The target is the YjbR protein from Oryzihumus, or possibly one domain of it, and the binder is a 120-residue nanobody.

Target sequence: MSPHPRYEPGDPALLVRVRGLLADLPGVEEHFGVGHPQFQVRAKSLAMFMPEHHGVAWDAVWVKATTEVQQDLVARDGQRWFRPPYVGPRGWVGARLTAFDGDADPAWDDLGELLESAWRSVAPKRVIAAHDG

Starting nanobody: QVQLQESGGGLVQAGGSLRLSCAASGSISNILAMGWYRQAPGKEREQVAGIFLFGSTSYADSVKGRFTISRDNDTVYLQMNSLKPEDTAVYYCAALALTGDGEVRFPQYWGQGTQVTVSS

Modelled complex:
Amino acid sequence: MSPHPRYEPGDPALLVRVRGLLADLPGVEEHFGVGHPQFQVRAKSLAMFMPEHHGVAWDAVWVKATTEVQQDLVARDGQRWFRPPYVGPRGWVGARLTAFDGDADPAWDDLGELLESAWRSVAPKRVIAAHDG
Amino acid sequence: QVQLQESGGGLVQAGGSLRLSCAASGSISNILAMGWYRQAPGKEREQVAGIFLFGSTSYADSVKGRFTISRDNDTVYLQMNSLKPEDTAVYYCAALALTGDGEVRFPQYWGQGTQVTVSS
Repeated sequence: MSPHPRYEPGDPALLVRVRGLLADLPGVEEHFGVGHPQFQVRAKSLAMFMPEHHGVAWDAVWVKATTEVQQDLVARDGQRWFRPPYVGPRGWVGARLTAFDGDADPAWDDLGELLESAWRSVAPKRVIAAHDG
Repeated sequence: QVQLQESGGGLVQAGGSLRLSCAASGSISNILAMGWYRQAPGKEREQVAGIFLFGSTSYADSVKGRFTISRDNDTVYLQMNSLKPEDTAVYYCAALALTGDGEVRFPQYWGQGTQVTVSS
């Protein structure tokens, strides 16, 4: 077995891993609206699990970011990062989780940083201040 | 804004079938997902089925193999076969839409609900 097996599309472990990256961010709520996980702070979305291709179980997460961050990540590694439909023009970036080299892939750290930045962009200022101490 | 109108509920005997419809109107080009929830008296509202971009679908374990969600343009359908008394509930259509000019939001819109009653 490869030391870094990739996740299968729709693997529940993908959701567990993303939950772990969000665990210390206050006010994050998980919703399974219409069958796919979405993460919000007070109804403002920061990330959502989505399929990338027709008929495929969800295998990517869309994360709120900026156009500059999106362009940088996609230019560095178009296999792991992409411009999602609908929200790509607004600076969201997609992470193709099934392209990650398993749990050890350094892209998980990049995804964690993206998720924290997304949280800072949607969380109330008082929640951020309390968190930062 | 998105408006959702359900139809197709009613009374049916166990083992029977019903087909629910939900017509979306308003800002429908921004709808990313549509689906069905249900709520029985005294219970919490629960997800039944969803249909996402590119036709990806999801189902609650309690309805897998019996219910099928589909979409035709701005209308979503729930085909309910092999109905059981436990399926008795008000069924609500839901839509997840993209809104916002600068700050993106994904609000969830709800229909008024349609009653499904499955008798023994």

The site spans several strands and loops of the target. It mixes nonpolar and aromatic residues (V34, M48, W62, Y86, V87, W92) with basic ones (K44, K64, R90). Numbering runs sequentially along each chain, not by an antibody scheme.

Every structure and binding effect described here is computed, and none has been measured. Each step mutates the incumbent, the best design up to that point.

## Step 1: F54S/E103V

Binder F54, in CDR2, rests against target E52, H53 and H54, while E103, in CDR3, lies along target K44. Would the variant bind better or worse than the incumbent?

Result: Worse, by prediction, with no reliable placement on the target. Losing an aromatic ring or an acid beside a lysine could each explain it.

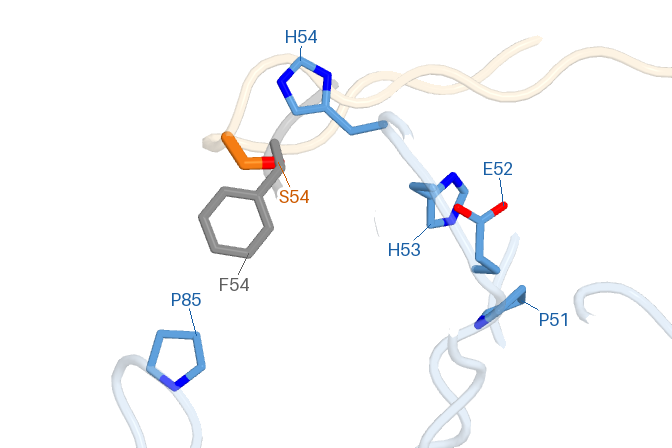
F54S near target E52, H53 and H54, with the old side chain gray, the new one orange and target residues blue. The close-ups each come from a single predicted structure, whose polar contacts are dashed; the text goes by what most predictions agree on, which may be fewer bonds.

## Step 2: G102D

Binder G102, in CDR3, only grazes target R90. Is the variant a worse binder than the incumbent?

Result: No, it is predicted to be better, and G102D is kept. D102 merely brushes target K64, but binder D101 gains a salt bridge to target R90, and binder L96 and Q108 reach target G33 and V34. The aspartate may help indirectly, settling the loop against a basic surface.

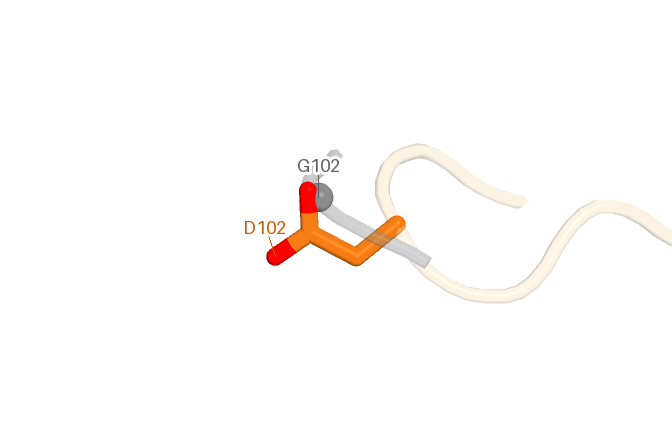
G102D, with no target residue close enough to be drawn.

## Step 3: A33V

Binder A33, in CDR1, touches target V34. After the mutation, how well does the nanobody bind?

Result: Probably less well, according to the model. Valine adds contact with target H36 and binder F54 reaches target Y86, but binder L53 loses target M50 and W62, and F54 loses target E52. The extra bulk may disturb CDR2.

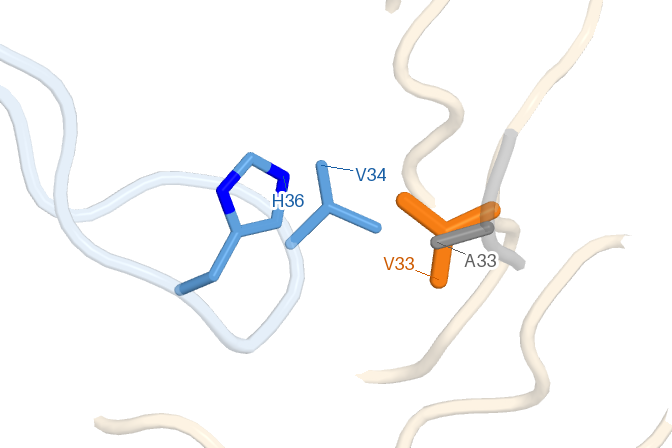
A33V beside target V34 and H36.

## Step 4: L98W/V104E

In CDR3, L98 sits against target Y86 and V87. Binder V104 touches target W92 and shares a backbone hydrogen bond with target S45. Would this variant bind better or worse?

Result: Far worse in the prediction, and no dependable complex emerges. Tryptophan may be too large, or glutamate too polar for this hydrophobic patch.

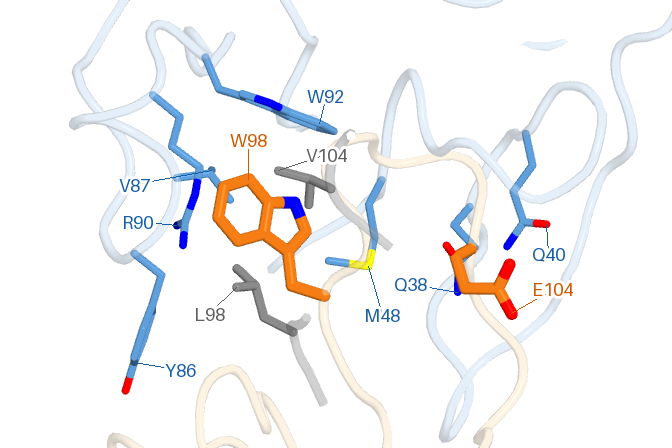
L98W/V104E laid onto the earlier pose, near target Y86, V87, R90 and W92.

## Step 5: A33M/F106Q

Binder A33 touches target V34. F106, in CDR3, nestles among target Q38, S45, M48, V87 and W92, its backbone hydrogen-bonded to Q38. Does this variant bind worse than the incumbent?

Result: Yes, it is predicted to be far worse, and its position is uncertain. Glutamine probably replaces the ring poorly, though methionine may also crowd position 33.

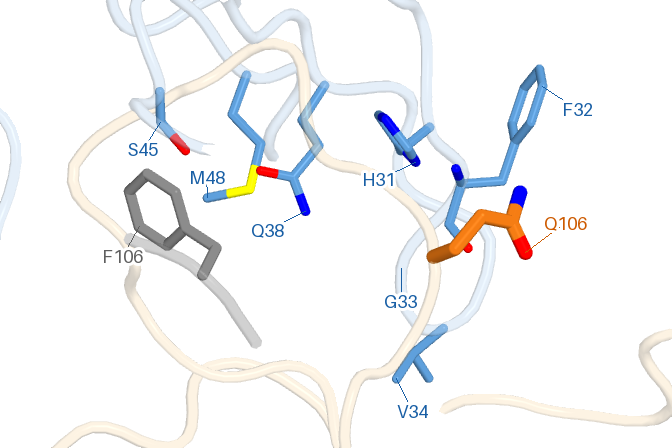
F106Q laid onto the earlier pose, near target Q38, S45 and M48.

## Step 6: D102S/V104T/R105F/F106E

Binder D102 brushes target K64, V104 meets target S45 and W92, R105 hydrogen-bonds to the backbone of target A43, and F106 occupies the pocket by target M48. How well does the nanobody bind with this rewritten loop?

Result: Probably far less well, since the model cannot place it convincingly. Putting a charge in the F106 pocket is a plausible cause, but no mutation is isolated.

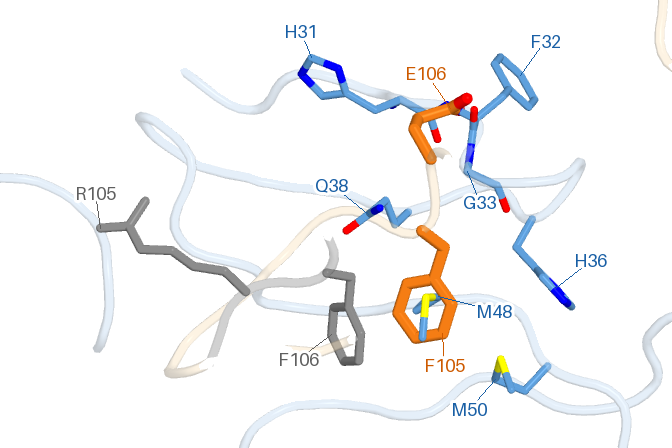
R105F/F106E laid onto the earlier pose, near target H36, Q38 and M48.

## Step 7: I31W/R105V

Binder I31, in CDR1, lightly touches target Y86, and R105 lies against target A43, bonding to its backbone. Would the variant bind better or worse?

Result: Far worse, as computed, with no trustworthy pose. The bulky tryptophan may not fit, or branched valine may distort CDR3.

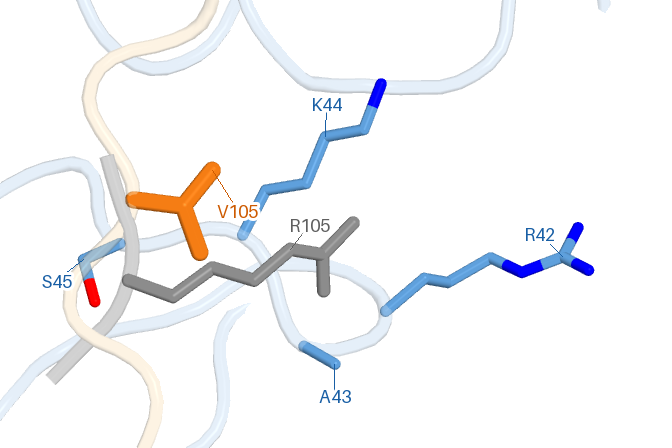
R105V near target R42, A43, K44 and S45.

## Step 8: E103D/R105M

Binder E103 forms a salt bridge with target K44, and R105 contacts target A43. Is the variant worse at binding?

Result: No, the predictions are comparable, and the incumbent stays. D103 pairs with target K44 and K64, while M105 touches target A43 without the hydrogen bond. Binder D101 loses its bridge to target R90, so gains and losses may cancel. Arginine appears dispensable at 105 in this setting.

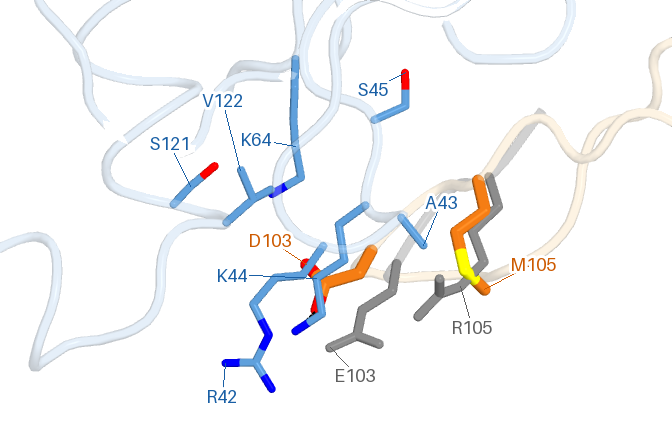
E103D/R105M near target A43, K44 and K64.

## Step 9: F106Y

Binder F106 is surrounded by target Q38, S45, M48, V87 and W92. With a hydroxyl added to its ring, how well does the nanobody bind?

Result: Probably far less well, as the calculation finds no credible complex. The pocket seems to lack room or a partner for the hydroxyl. This fits the losses in variants carrying polar glutamine or glutamate here.

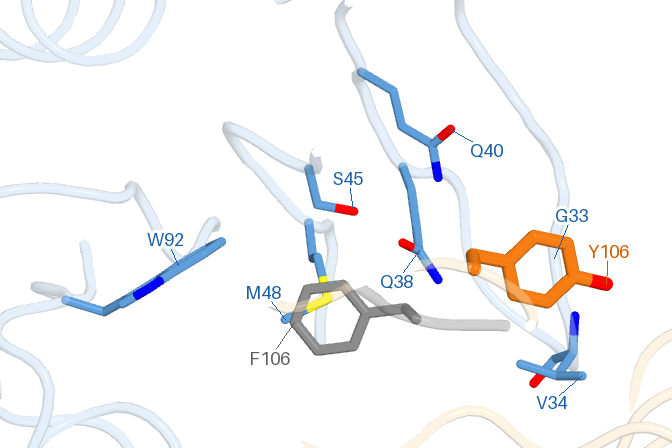
F106Y among target Q38, S45, M48 and W92.

## Step 10: L98H

Binder L98 leans on target Y86 and V87. With histidine in its place, would the variant bind the target better or worse than the incumbent?

Result: Far worse, the model predicts, leaving the pose unresolved. Together with the tryptophan variant, this suggests that an aliphatic side chain suits the spot better than a rigid ring.

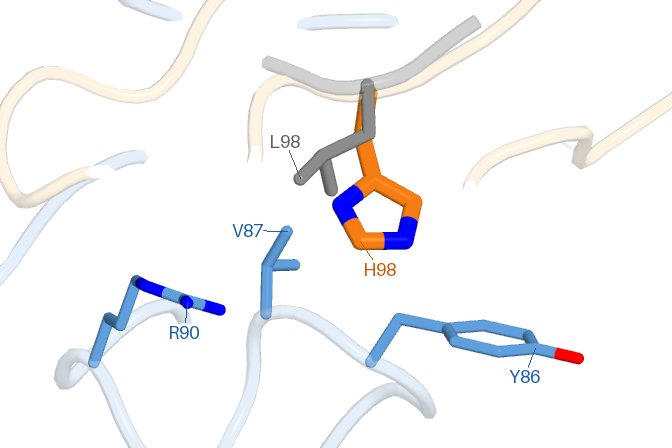
L98H near target Y86, V87 and R90.

## Step 11: A33V/S56I

Binder A33 touches target V34. S56, in CDR2, contacts target P51, G55 and V56, hydrogen-bonding to the V56 backbone. Is this variant worse than the incumbent?

Result: No, it is predicted to be better, and both mutations carry forward. V33 meets target H36, I56 meets target P51 and E52, and binder T57 gains backbone hydrogen bonds to target H54 and G55. Since A33V alone loses, S56I makes the difference, perhaps by repositioning CDR2.

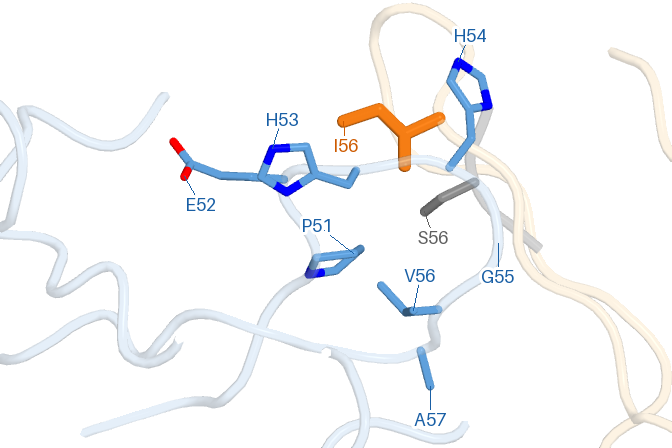
S56I beside the target stretch from P51 to A57.

## Step 12: F52I/I56G/L98V/E103D

Binder F52 rests on target M50 and W62, I56 on target P51 and E52, and L98 on target Y86 and V87. Binder E103 pairs with target K44. How well does the variant bind?

Result: Probably better, by the prediction, and all four mutations are kept. I52 meets target H36 and H53, G56 makes only faint contact, V98 holds target Y86, and D103 retains the salt bridge. Binder I31 and D102 gain backbone hydrogen bonds to target Y86 and K64, while T57 loses those from step 11. Smaller side chains may let the loops settle closer, though no single mutation earns the credit.

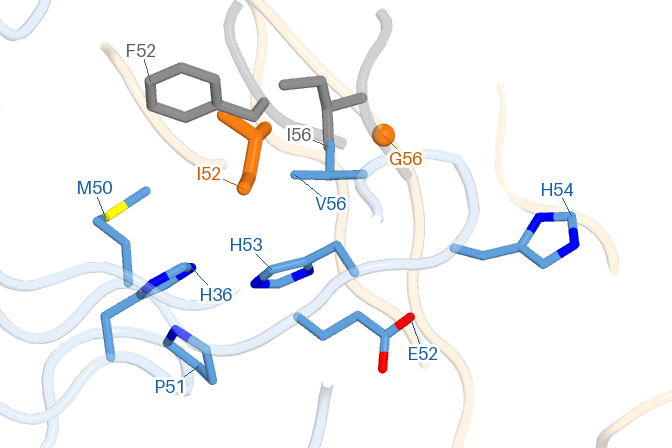
F52I/I56G near target H36, M50, H53 and H54.

## Step 13: V33H/A95L

Binder V33 touches target V34 and H36, while A95, in CDR3, just reaches target V34. Would the variant bind better or worse?

Result: The prediction is far worse. H33 hydrogen-bonds to target Y7, and L95 finds no lasting contact. The nanobody moves, pulling its F54 off target W62 and Y86. Added bulk near target V34 may be responsible.

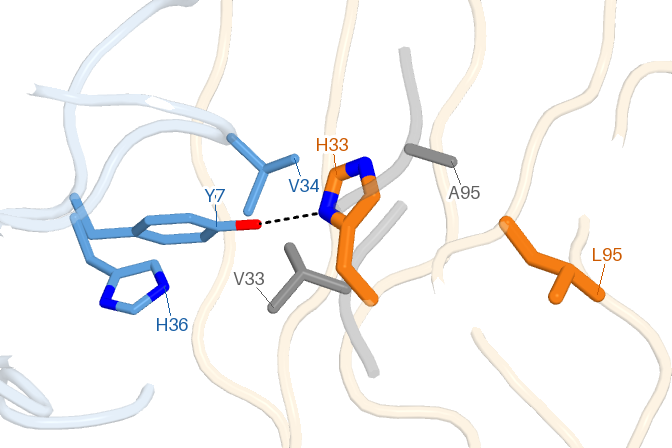
V33H/A95L near target Y7, V34 and H36.

## Step 14: S58G/L96Q

Binder S58, in CDR2, hydrogen-bonds to target H53. L96, in CDR3, lies against target G33, V34 and M48. Is this variant worse at binding?

Result: Yes, far worse as modelled. G58 makes little contact, and Q96 hydrogen-bonds to target Q38. The binder reorients, its framework Y37 leaves target V34 and G35, and its R105 approaches the like charge of target K44. The new hydrogen bond seems a poor trade for what the two old side chains supplied.

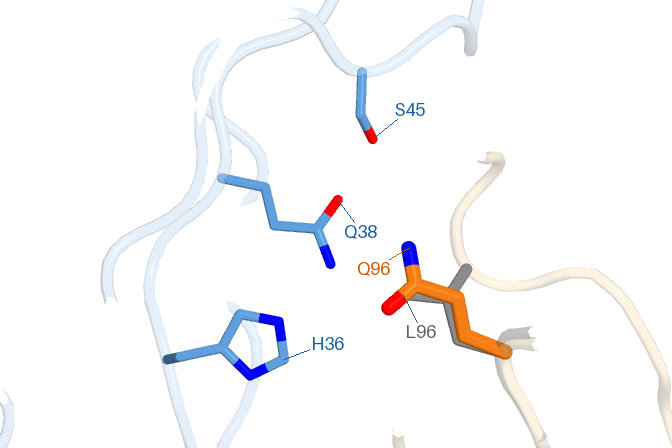
L96Q near target H36, Q38 and S45, with the old binder laid onto the new pose.

## Step 15: L53M/A97V

Binder L53, in CDR2, skims target Y86, and A97, in CDR3, has no stable target contact. How well does the variant bind?

Result: Probably better, according to the calculation, and both mutations stay. M53 still only skims target Y86, and V97 makes no stable contact either. The contacts do not explain the gain.

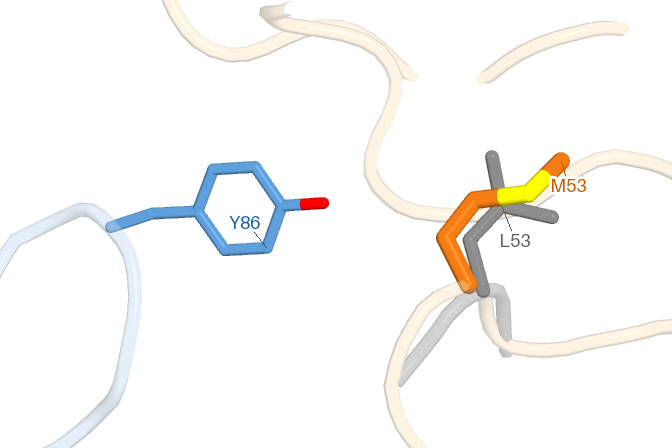
L53M near target Y86.

## Step 16: D103T

Binder D103 forms salt bridges with target K44 and K64. Would the threonine variant bind better or worse?

Result: Far worse, by prediction. T103 still touches target K44, but the salt bridges disappear and binder R105 loses its packing against target A43. Negative charge is the likely requirement, since glutamate also serves here and the double mutant carrying valine fares worse.

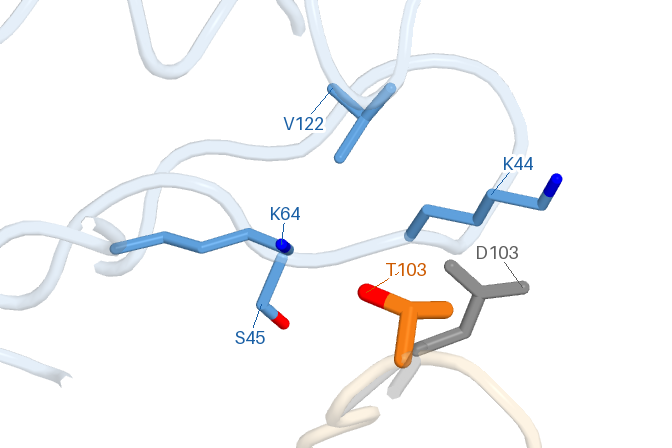
D103T near target K44, S45 and K64.

## Step 17: D102Q/Q108G

Binder D102 hydrogen-bonds through its backbone to target K64, and Q108, in CDR3, grazes target F32, G33 and V34. Is the variant worse than the incumbent?

Result: Yes, it is computed to be worse. Q102 loses that bond and G108 only brushes target V34, although binder Y37 gains a hydrogen bond to the V34 backbone. Lost charge or a looser loop could be the cause.

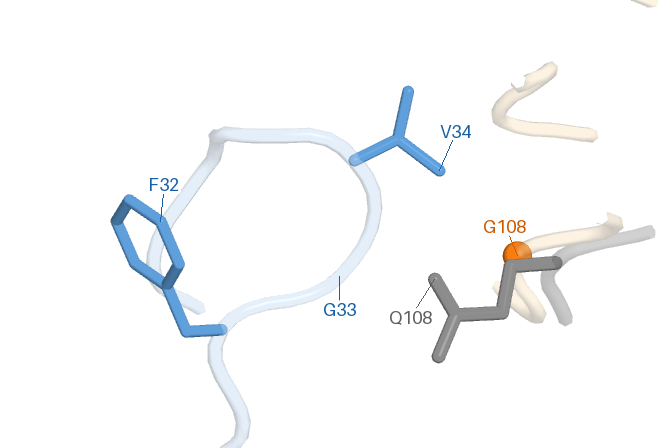
Q108G near target F32, G33 and V34.

## The final design and what the target wants

The best design comes from step 15. It carries A33V/F52I/L53M/S56G/A97V/L98V/G102D/E103D and is predicted to bind far better than the starting nanobody, with a confidently modelled interface.

Final nanobody: QVQLQESGGGLVQAGGSLRLSCAASGSISNILVMGWYRQAPGKEREQVAGIIMFGGTSYADSVKGRFTISRDNDTVYLQMNSLKPEDTAVYYCAALVVTGDDDVRFPQYWGQGTQVTVSS

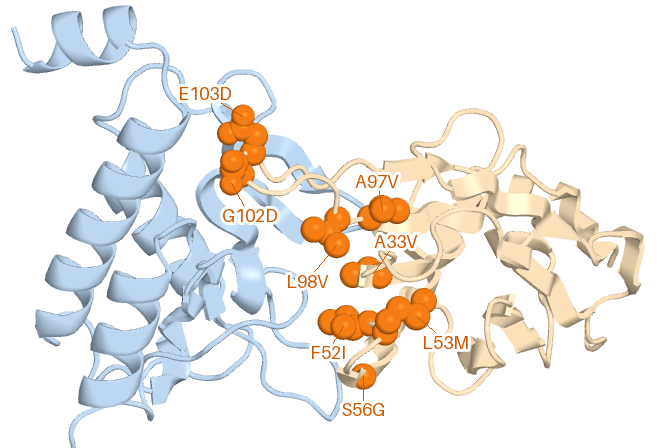
The final complex, with the target pale blue, the binder pale orange and side chains that differ from the start as orange spheres.

The predictions favor a CDR3 that combines close nonpolar fit with negative charge. Single mutations give the clearest guidance: phenylalanine at binder 106 for the pocket by target M48, V87 and W92, an aliphatic residue at 98 against target Y86, and an acid at 103 facing target K44 and K64. Aspartate at 102 also helps, apparently indirectly.

The modelled contacts and combined mutations suggest, less firmly, keeping binder V104 against target W92 and F54 against target W62 and Y86. Around target V34, they favor binder Y37, L96 and compact residues at 33 and 95. Positions 52 and 56 accept smaller side chains in combination.

The predictions argue against polar groups at 106, even a single hydroxyl, rings at 98, a neutral residue at 103 and, more tentatively, extra bulk near target V34.